The target is a FeoA family protein from Sporomusaceae.

Target sequence: MNKPLSQLVPGQAGKVSKITGNSAIQRRMVNMGLAVGTKVEVQKYAPLGDPIEIKLKGFNLSLRKAEAALIVADIAADTDNRRAG

Starting minibinder sequence: SEEEEIERRYEIIIRPSPEENGIVVYIRDPKGEVIIKMVFDKDKSEREIRDTVYSILRRMLRQ

Predicted structure:
């Protein structure tokens, strides 16, 4: 299942499957480590839902909600890891 | 060098932040706009943080 990062709840993780938007936005996201195939996890939302902090390897990155909406992640492969008990 | 060019183009601000529960990095472009905000674990050294930040900024220069 593919969803924009802006639609994930805190604690959900996935693998970047697509980056949309114009070429400048795509390059910016890739440069920050959000290439297709990268594992990401949503850590938290600010009280109004923007910005969104996501976990990458080695650091958390703050994204505006509009930016996160352009990054699509495949969460189906990761869902089973979060169901304990 | 690329490091000199990075420092010419970007302002890199590294600060402990209780609010973020970690070490916050802000990167400003030449216009003074914050273009990147990162949060590192409190246990990260400045060297580790700078290595990560410069790796990102080198990629941005090379695009």
């Amino acid at each position: 299942m593919n969803k924009p990062l802006s639609q994930l709840v805190p604690g959900q993780a996935g693998k970047v499957s697509k980056i949309t938007g114009n070429s400048a936005i795509q390059r910016r996201m890739v440069n920050m480590g959000l290439a297709v195939g990268t594992k990401v996890e949503v850590q938290k939302y600010a009280p109004l839902g923007d910005p969104i902090e996501i976990k990458l390897k080695g650091f958390n990155l703050s994204l505006r909600k509009a930016e996160a909406a352009l990054i699509v992640a495949d969460i189906a492969a990761d869902t089973d890891n979060r169901r304990a008990g | 060098s690329e490091e000199e060019e990075i420092e010419r183009r970007y302002e890199i601000i590294i600060r402990p932040s209780p609010e973020e529960n970690g070490i916050v990095v802000y990167i400003r472009d030449p216009k003074g706009e914050v273009i990147i905000k990162m949060v590192f674990d409190k246990d990260k050294s400045e060297r580790e943080i700078r290595d990560t930040v410069y790796s990102i900024l080198r990629r941005m220069l090379r695009q």

Every structure and outcome here reflects a computed view of the interface, not a laboratory measurement.

The first trial makes the binder edit Lys37→Ile, which is classed as strongly reducing predicted affinity. In this loop position, either residue lies against the target's Ser62 and shares a backbone hydrogen bond with it. The contacts therefore do not explain the loss, and the starting design remains the current lead.

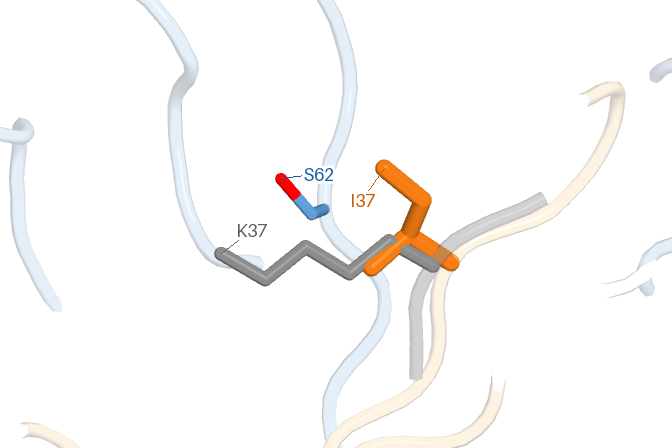
Lys37→Ile beside target Ser62, with the old side chain in gray, the new one in orange and the target in blue. Each close-up shows one of several predicted models, with close polar atoms joined by dashes; a bond that most other predictions lack is treated as absent in the text.

Next, the binder's second helix receives Met60→Phe. The predicted outcome is an improvement in binding. Methionine touches the target's Asn31, while phenylalanine reaches both Asn31 and Met32. The broad, rigid ring probably covers more nonpolar surface, and aromatic rings tend to sit well against methionine. The edit is carried forward in the current lead.

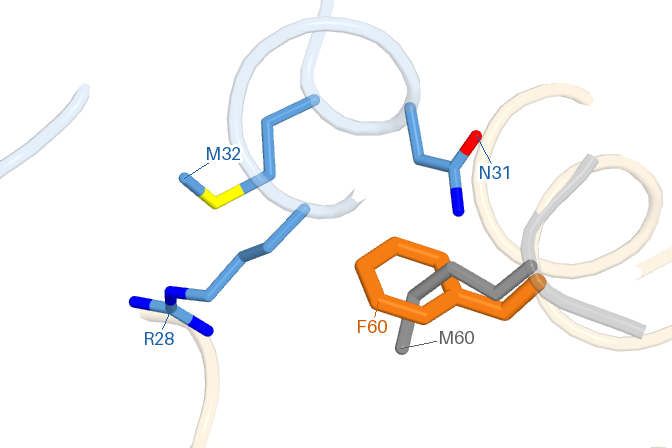
Met60→Phe with target Arg28, Asn31 and Met32.

Ile35→Arg has essentially no effect on predicted binding. Before and after, this loop residue hydrogen-bonds to the target's Arg28 through its backbone, which may be why two very different side chains serve about equally well. The current lead keeps Ile35.

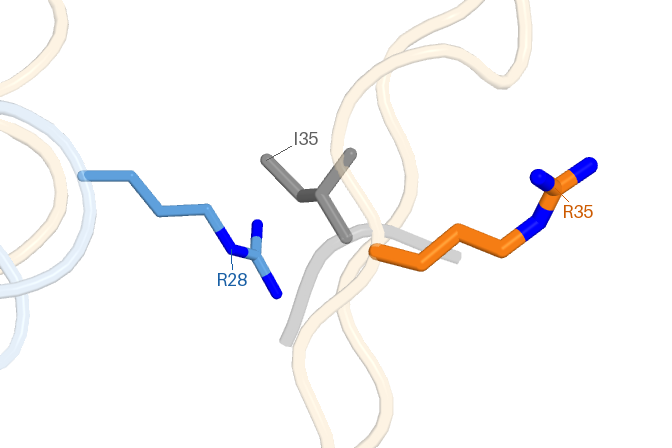
Ile35→Arg near target Arg28.

Placed in the current lead, Phe40→Tyr seems unfavorable to modelled binding. Both rings rest against the target's Phe59 from the binder's third strand, so the contacts show no clear cause. One possibility is that the added hydroxyl gives up contact with water without finding a partner. Phe40 stays.

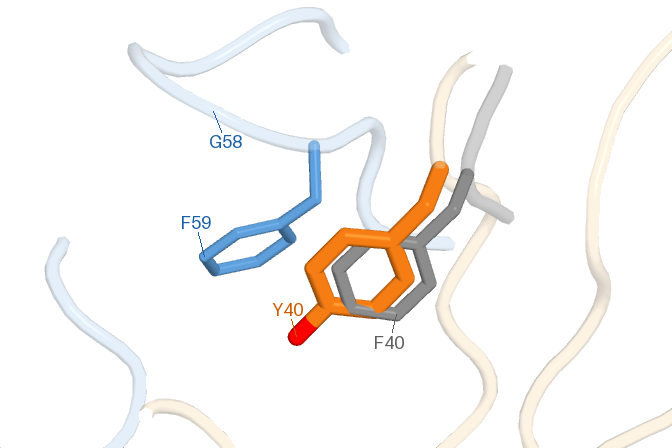
Phe40→Tyr with target Gly58 and Phe59.

Relative to the current lead, Ile56→Leu + Phe60→Ser greatly weakens the predicted association. Beforehand, these helix residues meet the target at Phe59 (Ile56) and at Asn31 and Met32 (Phe60); afterward, the binder cannot be placed reliably. Trading a large ring for a small polar group plausibly leaves a gap, but the two edits cannot be judged separately. Both are discarded.

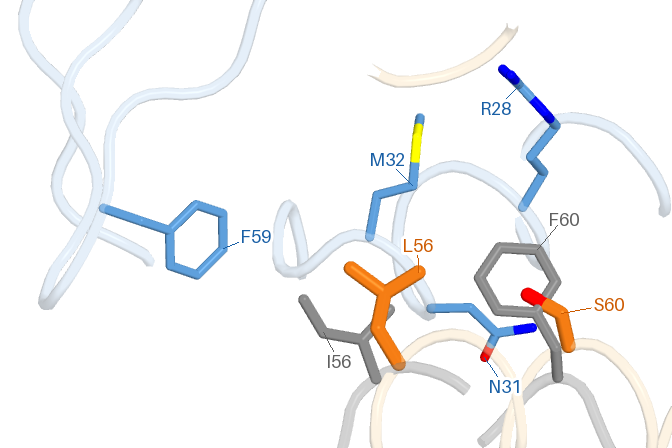
Ile56→Leu + Phe60→Ser with target Arg28, Asn31, Met32 and Phe59.

The Phe60→Tyr mutant is classed as sharply lowering computed affinity. Tyrosine still touches the target's Asn31 but loses Met32, the very contact that phenylalanine adds. An aromatic ring alone is apparently not enough, and the site may have no room or partner for a hydroxyl. Phe60 is retained.

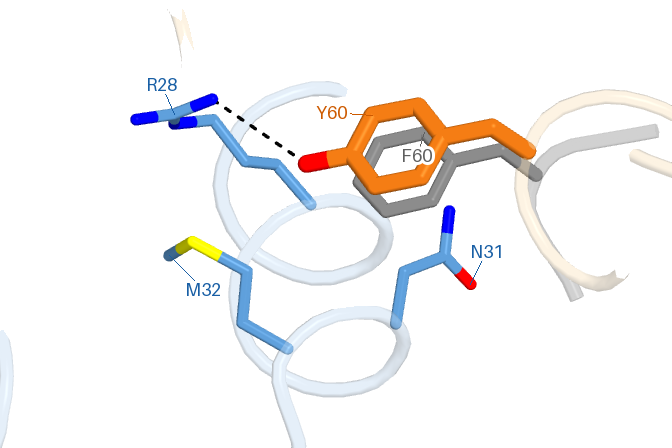
Phe60→Tyr with target Arg28, Asn31 and Met32.

An edit is made in the binder's third strand, Met38→Leu, and the outcome is a decline in predicted binding. Leucine keeps the contact with the target's Phe59 and adds one with Leu61. An extra neighbor need not mean a better fit, and the branched side chain may settle less easily than flexible methionine. The edit is dropped.

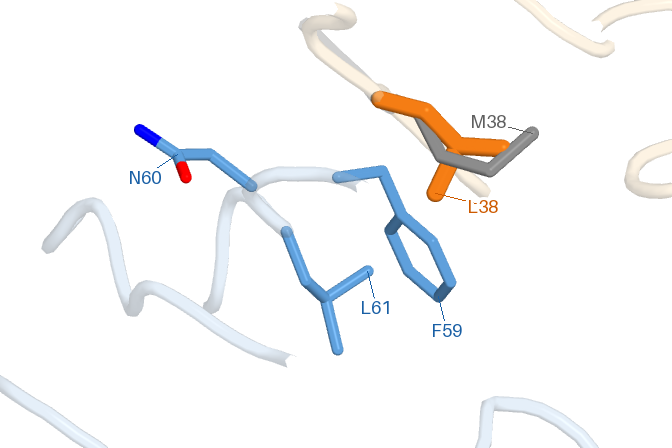
Met38→Leu with target Phe59, Asn60 and Leu61.

Gln63→Leu, at the binder's C-terminus, is predicted to weaken binding substantially. Glutamine lies against the target's Arg27 and Asn31 and hydrogen-bonds to both. Leucine only leans on Arg27, and its side chain cannot form such bonds, which probably contributes to the loss. Gln63 stays.

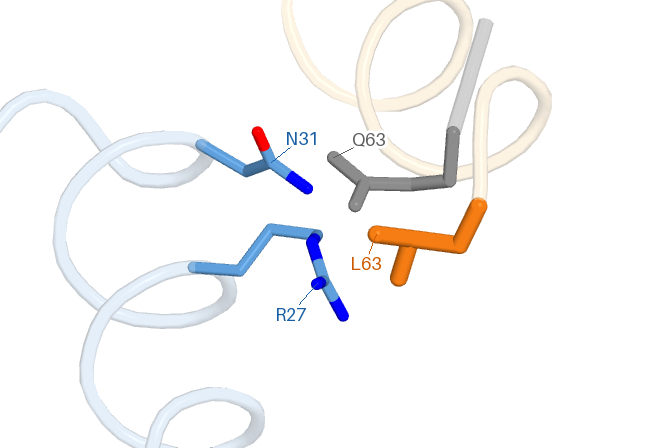
Gln63→Leu with target Arg27 and Asn31.

In the current lead, Met38→Phe appears unfavorable to computed binding. Like leucine, the ring adds the target's Leu61 to the existing Phe59 contact without benefit. Both results suggest that a slender, adaptable shape matters here in addition to nonpolar character, and Met38 remains.

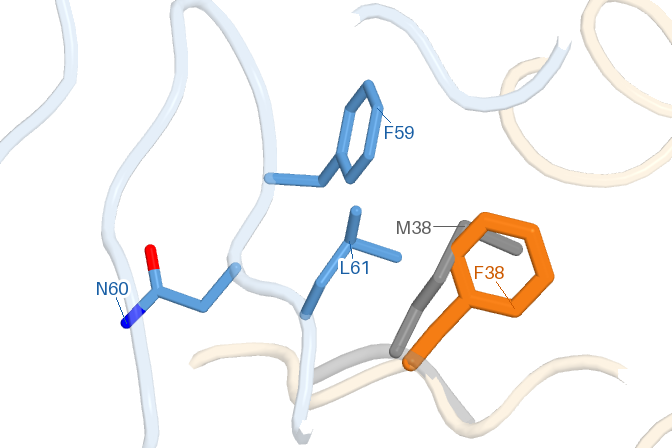
Met38→Phe with target Phe59, Asn60 and Leu61.

Compared with the current lead, Lys44→Tyr markedly weakens the modelled association. The loop lysine only grazes the target's Gly58, whereas tyrosine settles against it and hydrogen-bonds to its backbone. These apparent gains leave the result unexplained, a reminder that a new hydrogen bond does not guarantee a better design. Lys44 is kept.

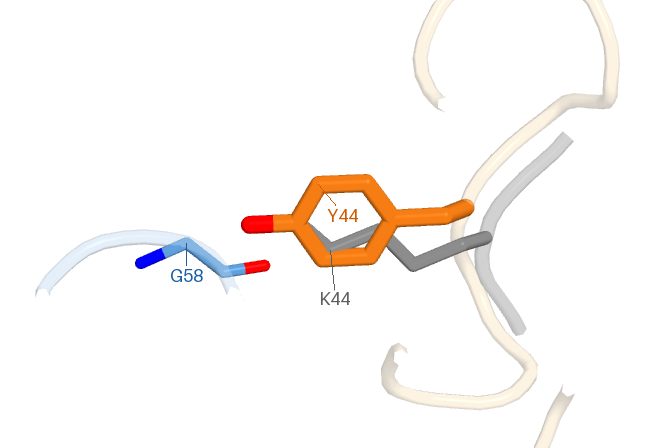
Lys44→Tyr beside target Gly58.

The next mutant, Gln63→Ile, is classed as affinity-reducing in the prediction. Isoleucine gives up the hydrogen bonds to the target's Arg27 and Asn31 and merely brushes Arg27. As with leucine, a hydrocarbon seems a poor match for this polar patch, and the current lead is unchanged.

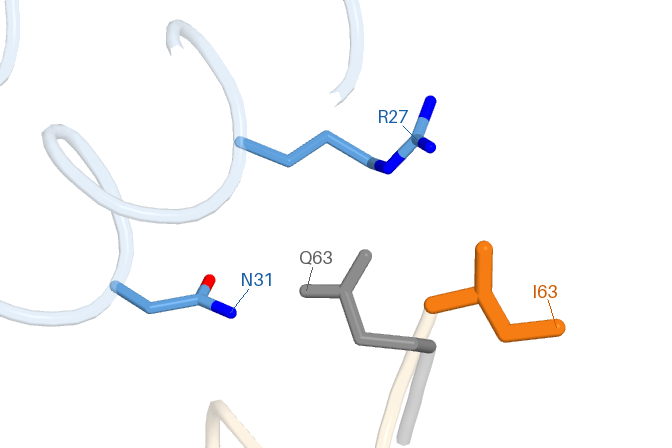
Gln63→Ile with target Arg27 and Asn31.

The binder's second helix takes Arg59→Gln, and the expected outcome is a decline in binding. Both residues contact the target's Asn31, but only arginine hydrogen-bonds to its backbone. Glutamine can also donate hydrogen bonds, yet it may be too short to make this one. Arg59 stays.

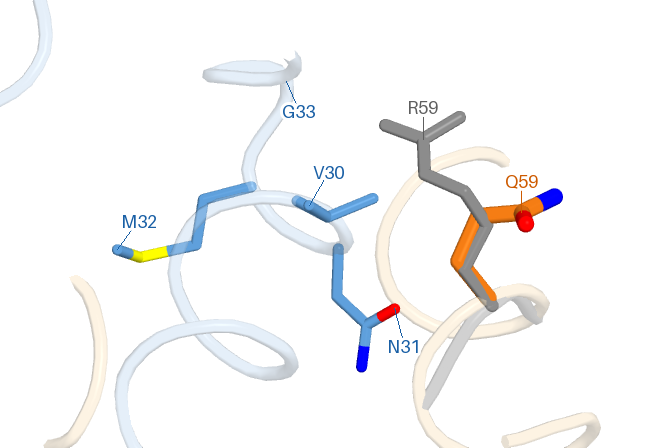
Arg59→Gln with target Val30, Asn31, Met32 and Gly33.

Phe40→Tyr + Phe60→Ile severely weakens predicted binding. In the current lead, Phe40 meets the target's Phe59, and Phe60 meets its Asn31 and Met32; with both replaced, no dependable bound arrangement emerges. Tyr40 alone gives a milder decline, so losing the ring at position 60 probably adds to the harm, although Ile60 is not tested by itself. Neither edit is kept.

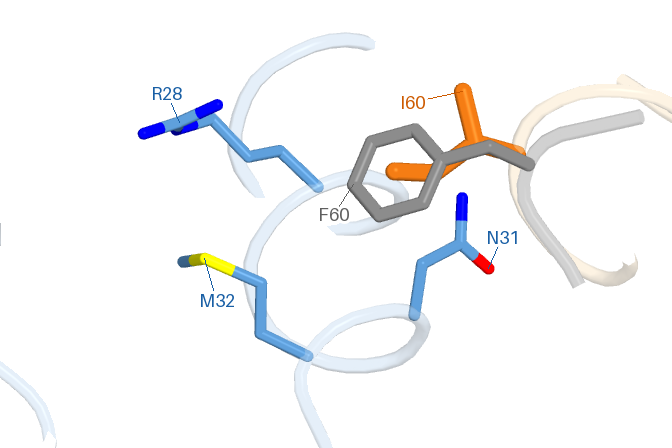
Phe60→Ile with target Arg28, Asn31 and Met32.

Introduced into the current lead, Ile36→Pro seems favorable to predicted binding. Where the loop isoleucine touches only the target's Met32, proline nestles among Arg28, Met32, Leu61 and Leu63. Its binder neighbors adjust too: Glu33 gains a salt bridge to target Arg28, the backbone hydrogen bond to that arginine passes from Ile35 to Val34, and Ile35 now meets target Met32. Proline restricts the backbone and may hold the loop in a shape that suits this surface. It joins Phe60 in the current lead.

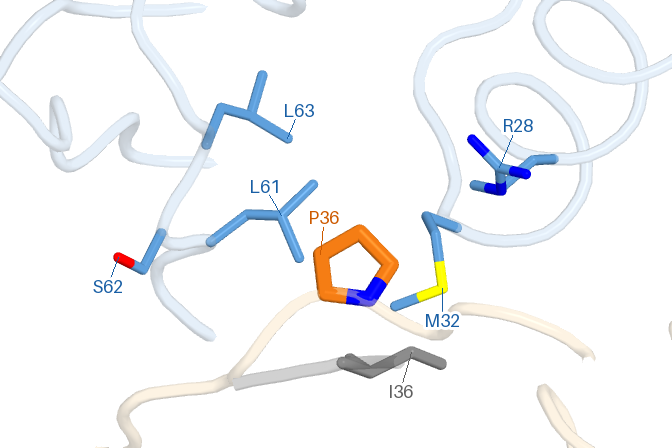
Ile36→Pro with target Arg28, Met32, Leu61, Ser62 and Leu63.

Relative to this current lead, Met38→Thr greatly weakens the computed association. Methionine now spans the target's Met32 and Phe59, while the shorter, more polar threonine reaches only Phe59. Elsewhere, binder Glu33 loses its salt bridge to target Arg28, and binder Pro36 and Ile56 lose touch with target Leu63 and Met32, respectively. Met38 thus appears to support the surrounding interface, and it is retained.

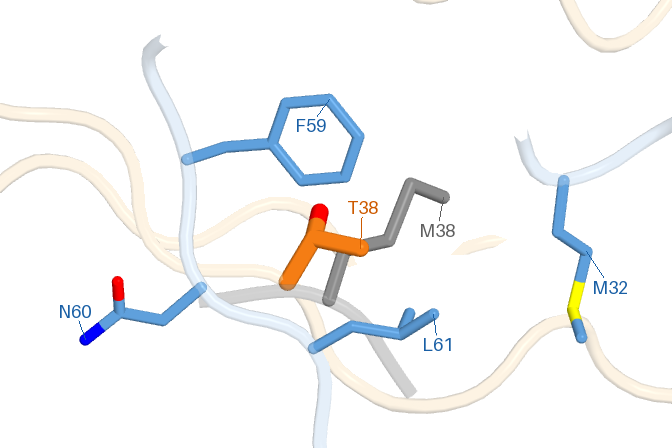
Met38→Thr with target Met32, Phe59, Asn60 and Leu61.

For the mutant Gln63→Glu, the predicted classification is affinity-reducing. In the current lead, glutamine only skims the target's Arg27 and Asn31. Glutamate lies against Arg27, forms a salt bridge with it and hydrogen-bonds to Asn31, so the contacts do not account for the decline. The cost of drawing a charge partly out of water might outweigh those gains. Gln63 remains.

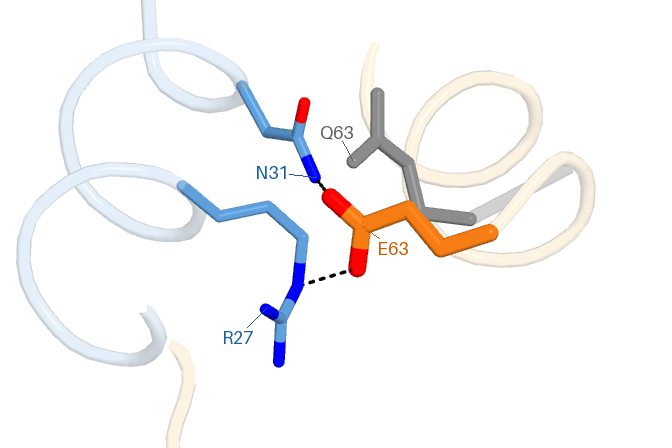
Gln63→Glu with target Arg27 and Asn31.

Two edits are made to the binder, Lys37→Arg + Ile56→Met, and the outcome is a steep decline in modelled binding. Arg37 preserves the backbone hydrogen bond with the target's Ser62 but no longer fits against that residue. Met56 keeps target Met32 and loses Phe59. Binder Val39 gains contact with target Glu53, while binder Met38 parts from target Met32. Looser nonpolar packing is a plausible cause, though neither edit can be singled out, and both are dropped.

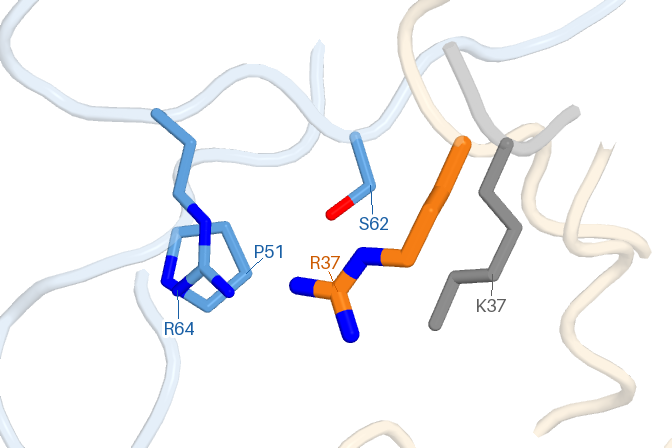
Lys37→Arg with target Pro51, Ser62 and Arg64.

Val39→Ile + Asp43→Ser improves predicted binding. On the third strand, isoleucine maintains valine's backbone hydrogen bond with the target's Asn60, and the larger side chain also rests against Glu53 and Asn60. Binder position 43, in a loop, has no lasting contact with the target as either aspartate or serine. The added packing is the more visible explanation, but an indirect contribution from Ser43 cannot be excluded. Both edits are carried forward.

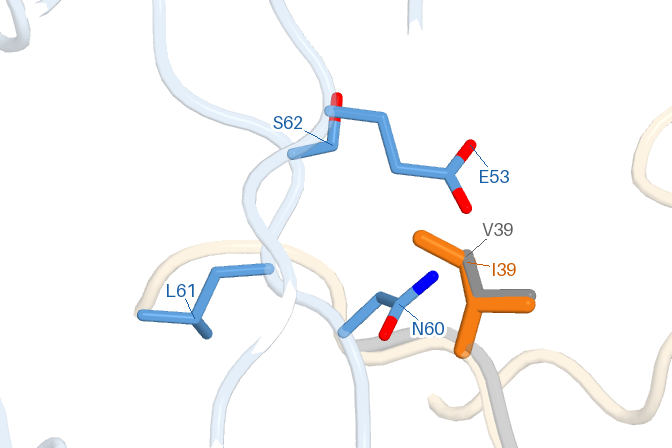
Val39→Ile with target Glu53, Asn60, Leu61 and Ser62.

The best design overall carries Ile36→Pro + Val39→Ile + Asp43→Ser + Met60→Phe. It is predicted to bind far better than the starting design, and its interface is modelled with confidence.

Final sequence: SEEEEIERRYEIIIRPSPEENGIVVYIRDPKGEVIPKMIFDKSKSEREIRDTVYSILRRFLRQ

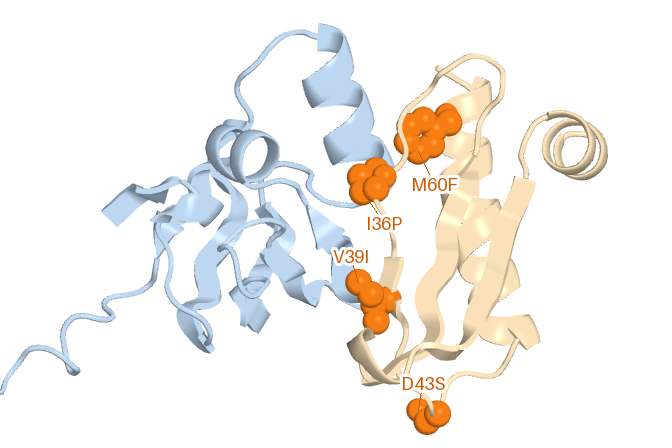
The whole final complex, with the target in pale blue, the binder in pale orange and the side chains that differ from the start as orange spheres.

Against this target, the predictions favor a binder that pairs its backbone with the target's strand and covers the nonpolar surface alongside. Binder positions 37 and 39 make the backbone bonds to target Ser62 and Asn60. Lysine is preferred to isoleucine at 37, and isoleucine does well at 39, at least together with Ser43. Binder Met38, Phe40, Thr52 and Ile56 gather around target Phe59, with flexible methionine the best of the residues tried at 38. Near target Met32, the favored choices are a phenylalanine ring at binder position 60 and a proline at 36, whose loop also brings Glu33 to target Arg28. At the polar edge formed by the target's Arg27 and Asn31, they are a long hydrogen-bond donor at binder position 59 and a neutral amide at 63.

The predictions argue against tyrosine at binder positions 40, 44 and 60, branched or aromatic side chains at 38, shortening Arg59 to glutamine, and aliphatic or acidic residues at 63. The paired edits that replace Ile56 or Phe60 also fare poorly. Added contacts alone are an unreliable guide, since several edits gain them and still lower the predicted affinity.